# Reading a nanobody interface on an archaeal protein adenylyltransferase

The nanobody covers a mostly helical surface of its target, an archaeal protein adenylyltransferase, where aromatic and aliphatic side chains lie among acidic ones.

Target sequence: MKTKSEVLKILETDFQFLRENFHVDKIGLFGSYARQEQSEKSDLDLLINFETTPDFIQLVELEGYLSDLLDIKVEILTSGGIKDRVRPNIMKDMEFVKVKSK

Starting nanobody: QVQLVESGGGLVQAGGSLRLSCAASGFTIGSYLTYWYRQAPGKEREWVAAITKKKGIIRYADSVKGRFTISRDNAKNTVYLQMNSLKPEDTAVYYCNVFIDDPDVGPTHYWGQGTQVTVSA

Predicted starting complex, target first:
Amino acid sequence: MKTKSEVLKILETDFQFLRENFHVDKIGLFGSYARQEQSEKSDLDLLINFETTPDFIQLVELEGYLSDLLDIKVEILTSGGIKDRVRPNIMKDMEFVKVKSK
Amino acid sequence: QVQLVESGGGLVQAGGSLRLSCAASGFTIGSYLTYWYRQAPGKEREWVAAITKKKGIIRYADSVKGRFTISRDNAKNTVYLQMNSLKPEDTAVYYCNVFIDDPDVGPTHYWGQGTQVTVSA
Repeated sequence: MKTKSEVLKILETDFQFLRENFHVDKIGLFGSYARQEQSEKSDLDLLINFETTPDFIQLVELEGYLSDLLDIKVEILTSGGIKDRVRPNIMKDMEFVKVKSK
Repeated sequence: QVQLVESGGGLVQAGGSLRLSCAASGFTIGSYLTYWYRQAPGKEREWVAAITKKKGIIRYADSVKGRFTISRDNAKNTVYLQMNSLKPEDTAVYYCNVFIDDPDVGPTHYWGQGTQVTVSA
């Protein structure tokens, strides 16, 4: 079972690939992994912003790619899919992946 | 201990085919994400193809879709890049890369030494 810090480090290290190939702009970790309350069966909840709006197929492919990268079932939430009023609790636990410039 | 050795490069006429191999030692290649990159003279290294570990999800750069095929043979601990309908702009040094969450140094990309592909008109 991976920790919050391990997940963030893996995403950080692969971020350039994610940006170039999936147009990822920003990744936030929330939910049980962000609170360090995860179990072996917990999904990894990621909020992902994109430079270019993905279609459904691209989202399914990204979810599969990240699930293999992290060896955890990944569930992606996009910011366009959240009503501001309904999801305030998502943001309070959020921890963003640090972005490195090359 | 992690080693990647690319092979199968060479000189080929446009429209021809080559199959590159990336033989891994010191680790099991099917347990990690594997990438092919290439670098043409005077240009930045660019991604070509990727294959993920257990789900086997495959991605290609737009410039090679329909012409290149990545595959993995776990029994031989080897990843392949089948390159068909080759064009002069495919001329580059091709590198194999694996992404390993190394217990000593953390998540790291490991590179092979590369194999030259030259496509003549």

One stretch of this target surface includes Ile10, Thr13, Phe17 and Phe22, and another includes Glu61, Tyr65, Asp68 and Leu69. Numbering is sequential along each chain and follows no antibody scheme.

Every structure and outcome here is a computational prediction, and none comes from an assay. Mutations are always in the binder, and each variant is compared with its parent, the best design so far.

## The CDR loops across the helices

Would alanine in place of Gly56 and tyrosine in place of Phe99 make the binder better?

Prediction: Probably not; it looks worse. In the parent, Gly56 in CDR2 grazes target Asp68, while Phe99 in CDR3 rests against target Ile10, Thr13, Asp14 and Leu69. The variant cannot be placed reliably, so contacts do not explain the decline.

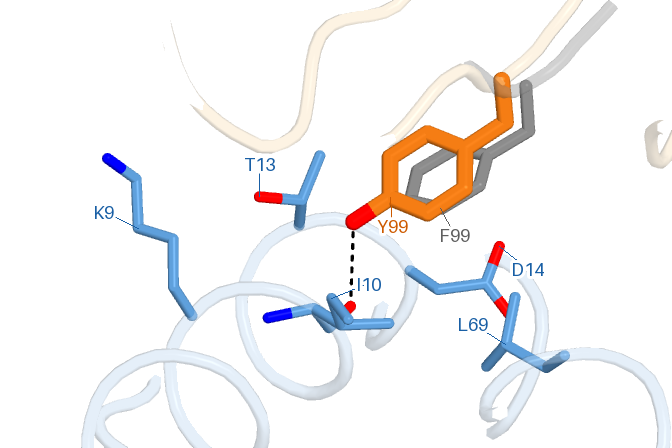
Tyrosine in place of Phe99 near target Ile10 and Leu69, with the old side chain gray, the new one orange and target residues blue. Throughout, dashed lines are the polar contacts of just the one model drawn; the text goes by what most predictions agree on, which may be fewer bonds.

Does binding improve or worsen with tyrosine in place of Leu33, asparagine in place of Asp101 and arginine in place of His109?

Prediction: It worsens. The parent's Leu33 in CDR1 meets target Tyr65 and Leu69; in CDR3, Asp101 meets target Ile10 and His109 hardly reaches the surface. Tyrosine may crowd position 33, but no dependable structure confirms this.

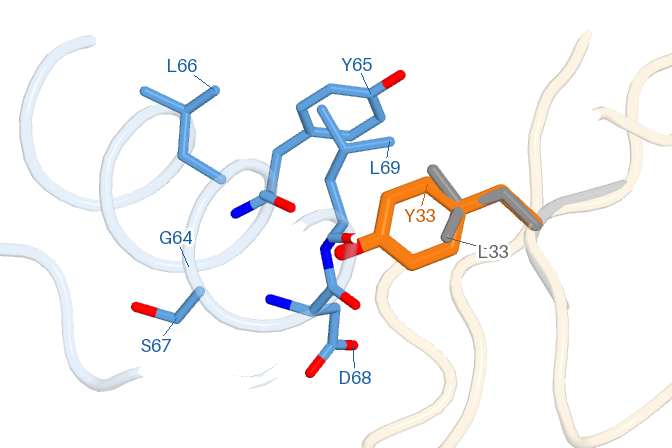
Tyrosine in place of Leu33, overlaid on the parent's pose beside target Tyr65 and Leu69.

With tryptophan in place of Tyr35, tyrosine in place of Pro107 and isoleucine in place of Thr108, would the complex be more or less stable?

Prediction: Less stable. Tryptophan lacks the hydroxyl with which CDR1's Tyr35 hydrogen-bonds to target Asp14 and Tyr65. In CDR3, Pro107 lies against target Lys9, Ile10 and Thr13, while Thr108 is peripheral. The larger replacements may fit poorly, though their placement is uncertain.

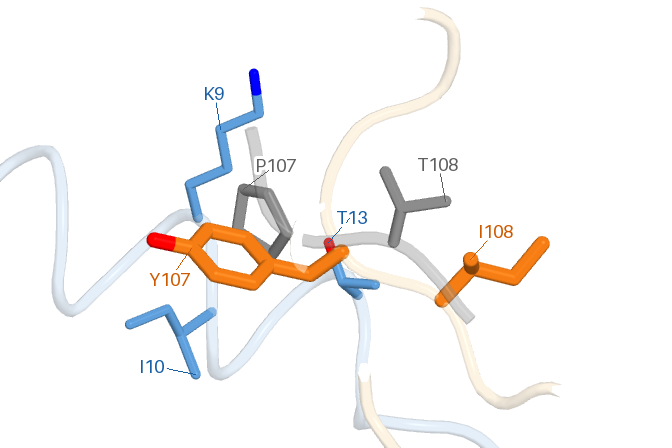
Tyrosine in place of Pro107 and isoleucine in place of Thr108, near target Lys9, Ile10 and Thr13.

## Around target Tyr65 and Asp68

How does affinity change with asparagine in place of Leu33, glycine in place of Lys53 and arginine in place of Lys55?

Prediction: Predicted affinity rises sharply, and this variant becomes the parent. In CDR2, Arg55 keeps the backbone hydrogen bond to target Asp68, adds a salt bridge to it and leans on target Gly64.

Asn33 and Gly53 give up their predecessors' close contacts. Binder Tyr35 settles against target Tyr65 but loses its bond to Asp14, and binder Ala50 loosens from target Phe17. The new charge pair may outweigh these losses, although no mutation is tested alone.

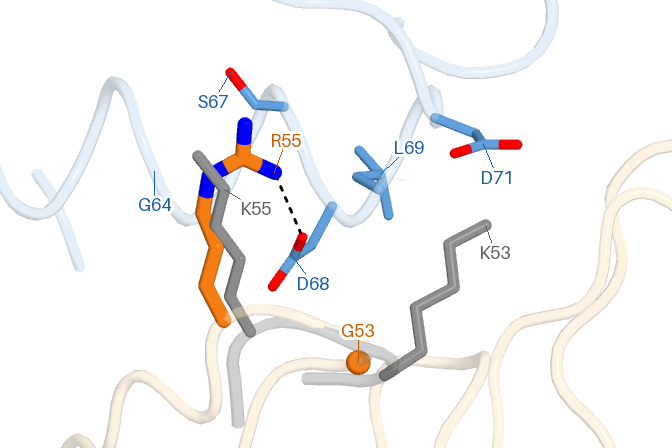
Arginine in place of Lys55 and glycine in place of Lys53, near target Gly64 and Asp68.

If we swap in phenylalanine in place of Ala50 and lysine in place of Arg55, does the binder hold on any differently?

Prediction: Yes, it is expected to hold on better, and both mutations carry forward. CDR2's Ala50 only brushes target Phe17, whereas Phe50 nestles among target Phe17, Phe22 and Tyr65. Filling this aromatic patch plausibly more than repays the salt bridge lost at position 55.

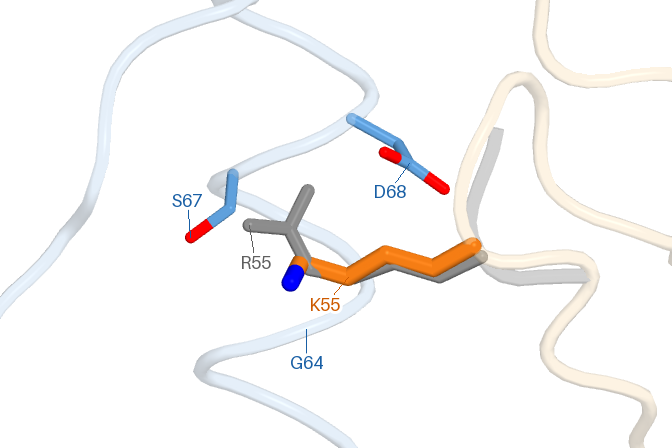
Lysine in place of Arg55, near target Gly64, Ser67 and Asp68.

Would histidine in place of Asn33 and isoleucine in place of Arg59 make the binder better?

Prediction: Probably not; it looks far worse. CDR2's Arg59 pairs with target Glu61, hydrogen-bonds to the Asn21 backbone and lies against Phe22. Isoleucine cannot supply those polar links, and histidine enlarges the lightly engaged position 33. Without a trustworthy pose, either could be responsible.

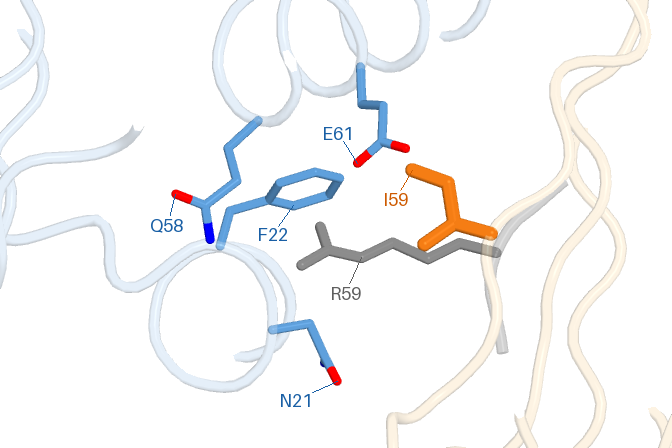
Isoleucine in place of Arg59, near target Asn21, Phe22 and Glu61.

Does binding improve or worsen with phenylalanine in place of Asn33, alanine in place of Phe50 and arginine in place of Lys55?

Prediction: It worsens greatly, and no reliable complex emerges. Alanine removes the ring from the aromatic patch, yet the previous parent has a defined interface with Ala50 and Arg55. Only Phe33 separates this variant from that design, suggesting that a ring fits badly beside target Tyr65, Asp68 and Leu69.

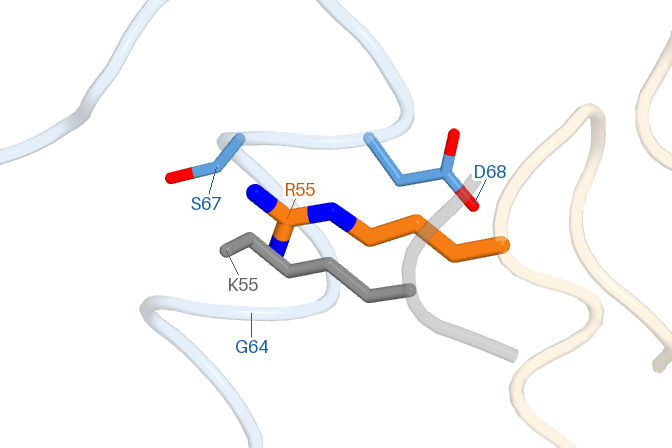
Arginine in place of Lys55, near target Gly64, Ser67 and Asp68.

With histidine in place of Thr52, tyrosine in place of Arg59 and asparagine in place of His109, would the complex be more or less stable?

Prediction: Much less stable. CDR2's compact Thr52 sits against target Tyr65 and hydrogen-bonds to Asp68. Histidine may not fit there, and Tyr59 cannot form a salt bridge with target Glu61; His109 has little contact to lose. The new arrangement is unresolved.

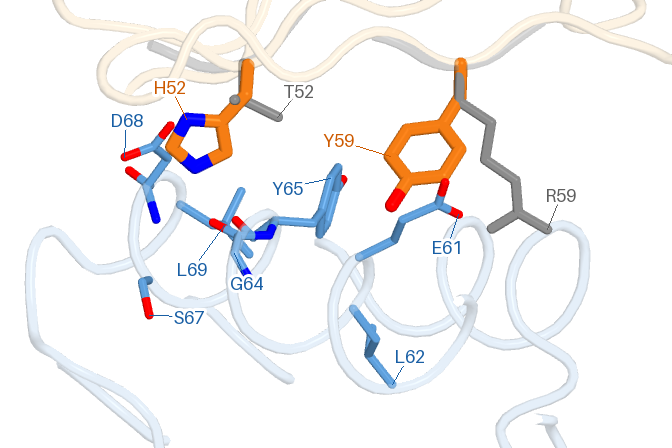
Tyrosine in place of Arg59 and histidine in place of Thr52, overlaid on the parent's pose near target Glu61, Tyr65 and Asp68.

## Around target Ile10 and Thr13

How does affinity change with leucine in place of Phe99 and isoleucine in place of Gly106?

Prediction: Predicted affinity falls steeply. Leucine may cover target Ile10, Thr13 and Leu69 less fully than the ring does, while replacing Gly106, which skims target Lys9, could restrict CDR3's shape. No convincing pose is available to test either idea.

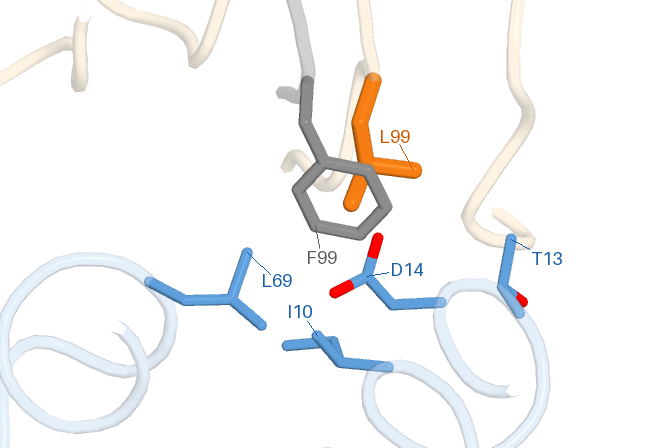
Leucine in place of Phe99, near target Ile10, Thr13 and Leu69.

If we swap in serine in place of Tyr35 and glutamine in place of Pro107, does the binder hold on any differently?

Prediction: Yes, it loses much of its modelled hold. Serine is probably too short to reach target Phe17 and Tyr65 as Tyr35 does, and glutamine lacks the rigid ring that Pro107 sets against target Ile10. Where the variant sits is unclear.

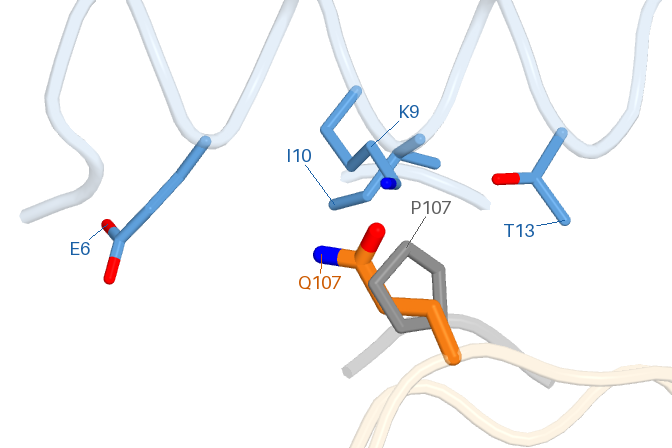
Glutamine in place of Pro107, near target Lys9, Ile10 and Thr13.

## CDR2 and the neighbouring loops

Would valine in place of both Lys55 and Arg59, with tyrosine in place of Phe99, make the binder better?

Prediction: Probably not; it looks far worse. The valines remove positive charges near target Asp68 and Glu61, and tyrosine adds a polar group near target Ile10. Poorer charge matching is plausible, but the new contacts cannot be assigned.

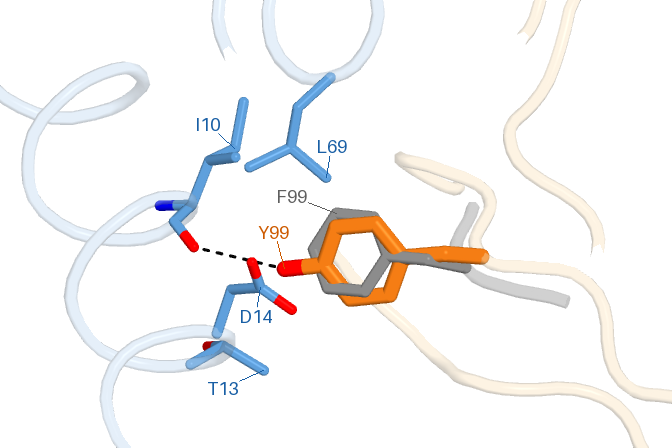
Tyrosine in place of Phe99, near target Ile10, Thr13 and Leu69.

Does binding improve or worsen with arginine in place of Lys55, tyrosine in place of Gly56 and threonine in place of Ile58?

Prediction: It improves, and all three mutations pass into the new parent. Arg55 regains the salt bridge to target Asp68 and also reaches Ser67, while binder Asn33 now rests on target Asp68. Tyr56 only grazes the target, and position 58 makes no lasting contact before or after. Arginine offers the most visible explanation, though its companions could help shape the loop.

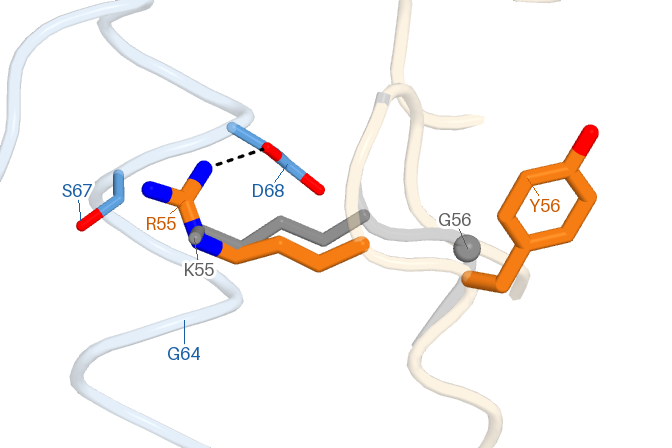
Arginine in place of Lys55 and tyrosine in place of Gly56, near target Ser67 and Asp68.

With leucine in place of Phe50 and tyrosine in place of Phe99, would the complex be more or less stable?

Prediction: Less stable. Leu50 retains target Tyr65 but loses Phe17 and Phe22, and binder Asn33 slips from target Asp68. Tyr99 gains a hydrogen bond to the backbone of target Ile10 and contact with Asp14, apparently too little to compensate.

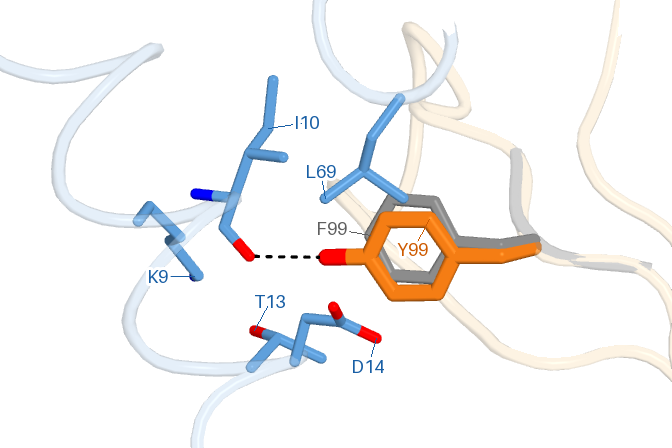
Tyrosine in place of Phe99, near target Ile10, Asp14 and Leu69.

How does affinity change with histidine in place of Arg55 and tyrosine in place of Phe99?

Prediction: Predicted affinity falls sharply. His55 hydrogen-bonds to target Asp68 but loses the salt bridge and the Ser67 contact, and binder Asn33 again loosens. Tyr99 again bonds to target Ile10. Histidine, shorter and mostly neutral, may be a poor substitute for arginine beside a carboxylate.

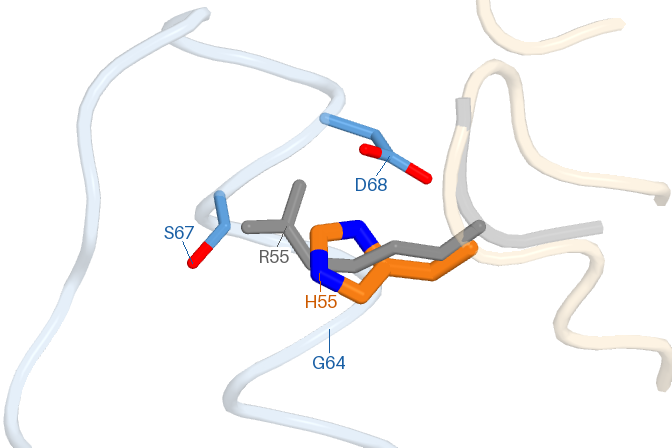
Histidine in place of Arg55, near target Gly64, Ser67 and Asp68.

If we swap in tyrosine in place of Phe50, proline in place of Arg59 and glycine in place of Asp101, does the binder hold on any differently?

Prediction: Yes, its computed hold is far weaker, with no settled pose. Tyrosine could bury a hydroxyl in the aromatic patch, proline cannot pair with target Glu61, and glycine removes the side chain near target Ile10. Any of these might contribute.

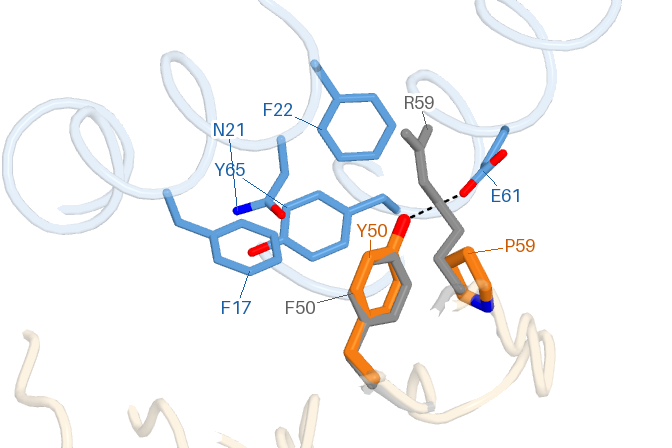
Tyrosine in place of Phe50 and proline in place of Arg59, near target Phe17, Phe22 and Glu61.

Would lysine in place of Thr52 and serine in place of Phe99 make the binder better?

Prediction: Probably not; it looks much worse. Although lysine complements target Asp68 in charge, it may be too long for threonine's niche. Serine removes the ring covering target Ile10 and Leu69. The variant's geometry is too uncertain to separate these effects.

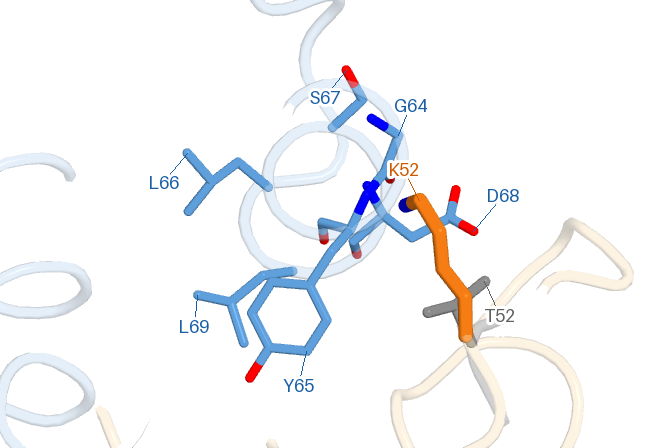
Lysine in place of Thr52, overlaid on the parent's pose near target Tyr65 and Asp68.

Does binding improve or worsen with alanine in place of Phe50 and lysine in place of both Gly53 and Arg55?

Prediction: It worsens greatly. These returns to starting residues remove Phe50's ring and alter two positions that bond to target Asp68, Gly53 doing so through its backbone. Both anchor points may weaken, though no reliable structure shows how.

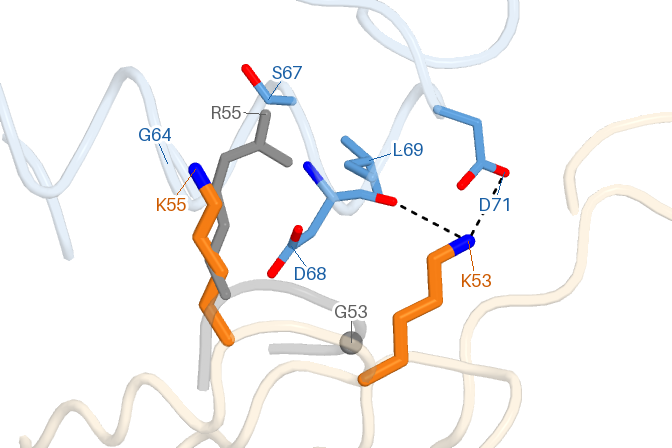
Lysine in place of both Arg55 and Gly53, near target Ser67, Asp68 and Asp71.

With phenylalanine in place of Asn33 and glutamate in place of Val105, would the complex be more or less stable?

Prediction: Far less stable, with no clear placement. The parent's Asn33 touches target Asp68, whereas Val105 in CDR3 has no persistent contact. Crowding at position 33 would match the earlier ring substitutions, but glutamate may also matter.

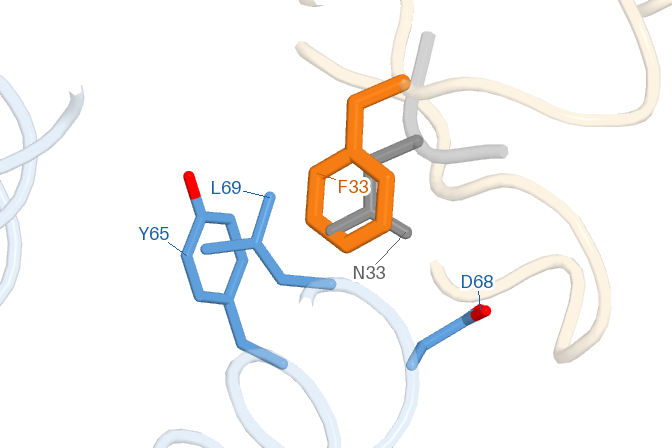
Phenylalanine in place of Asn33, near target Tyr65, Asp68 and Leu69.

## The whole interface

The best design overall carries Asn33, Phe50, Gly53, Arg55, Tyr56 and Thr58. It is predicted to bind far better than the starting nanobody, through a confidently modelled interface.

Final sequence: QVQLVESGGGLVQAGGSLRLSCAASGFTIGSYNTYWYRQAPGKEREWVAFITGKRYITRYADSVKGRFTISRDNAKNTVYLQMNSLKPEDTAVYYCNVFIDDPDVGPTHYWGQGTQVTVSA

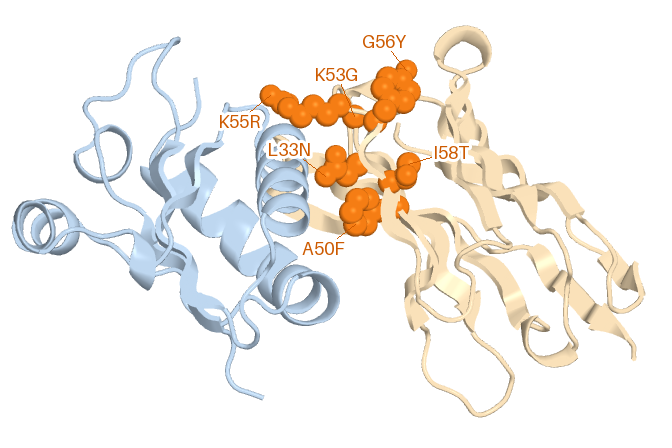
The final complex, with the target pale blue, the binder pale orange and side chains that differ from the start as orange spheres.

The predictions favor a binder that meets hydrophobic surface with aromatic rings. Phe50 fills the patch of target Phe17, Phe22 and Tyr65, supported by binder Tyr35 and framework Trp47. Binder Phe99 and Pro107 cover target Ile10 and Thr13.

They also favor long, positive side chains at the acidic sites: Arg55 for target Asp68, Arg59 for target Glu61 and Lys54 for target Asp71. The binder's small Asn33, Thr52 and Gly53 complete the fit around target Asp68.

The changes to avoid, inferred mostly from combined mutations, are rings at position 33, bulky residues at 52, smaller side chains at 50, and replacement of Tyr35, Arg59, Phe99 or Pro107. Even tyrosine at 99, which can add a hydrogen bond, appears only in variants predicted to bind worse.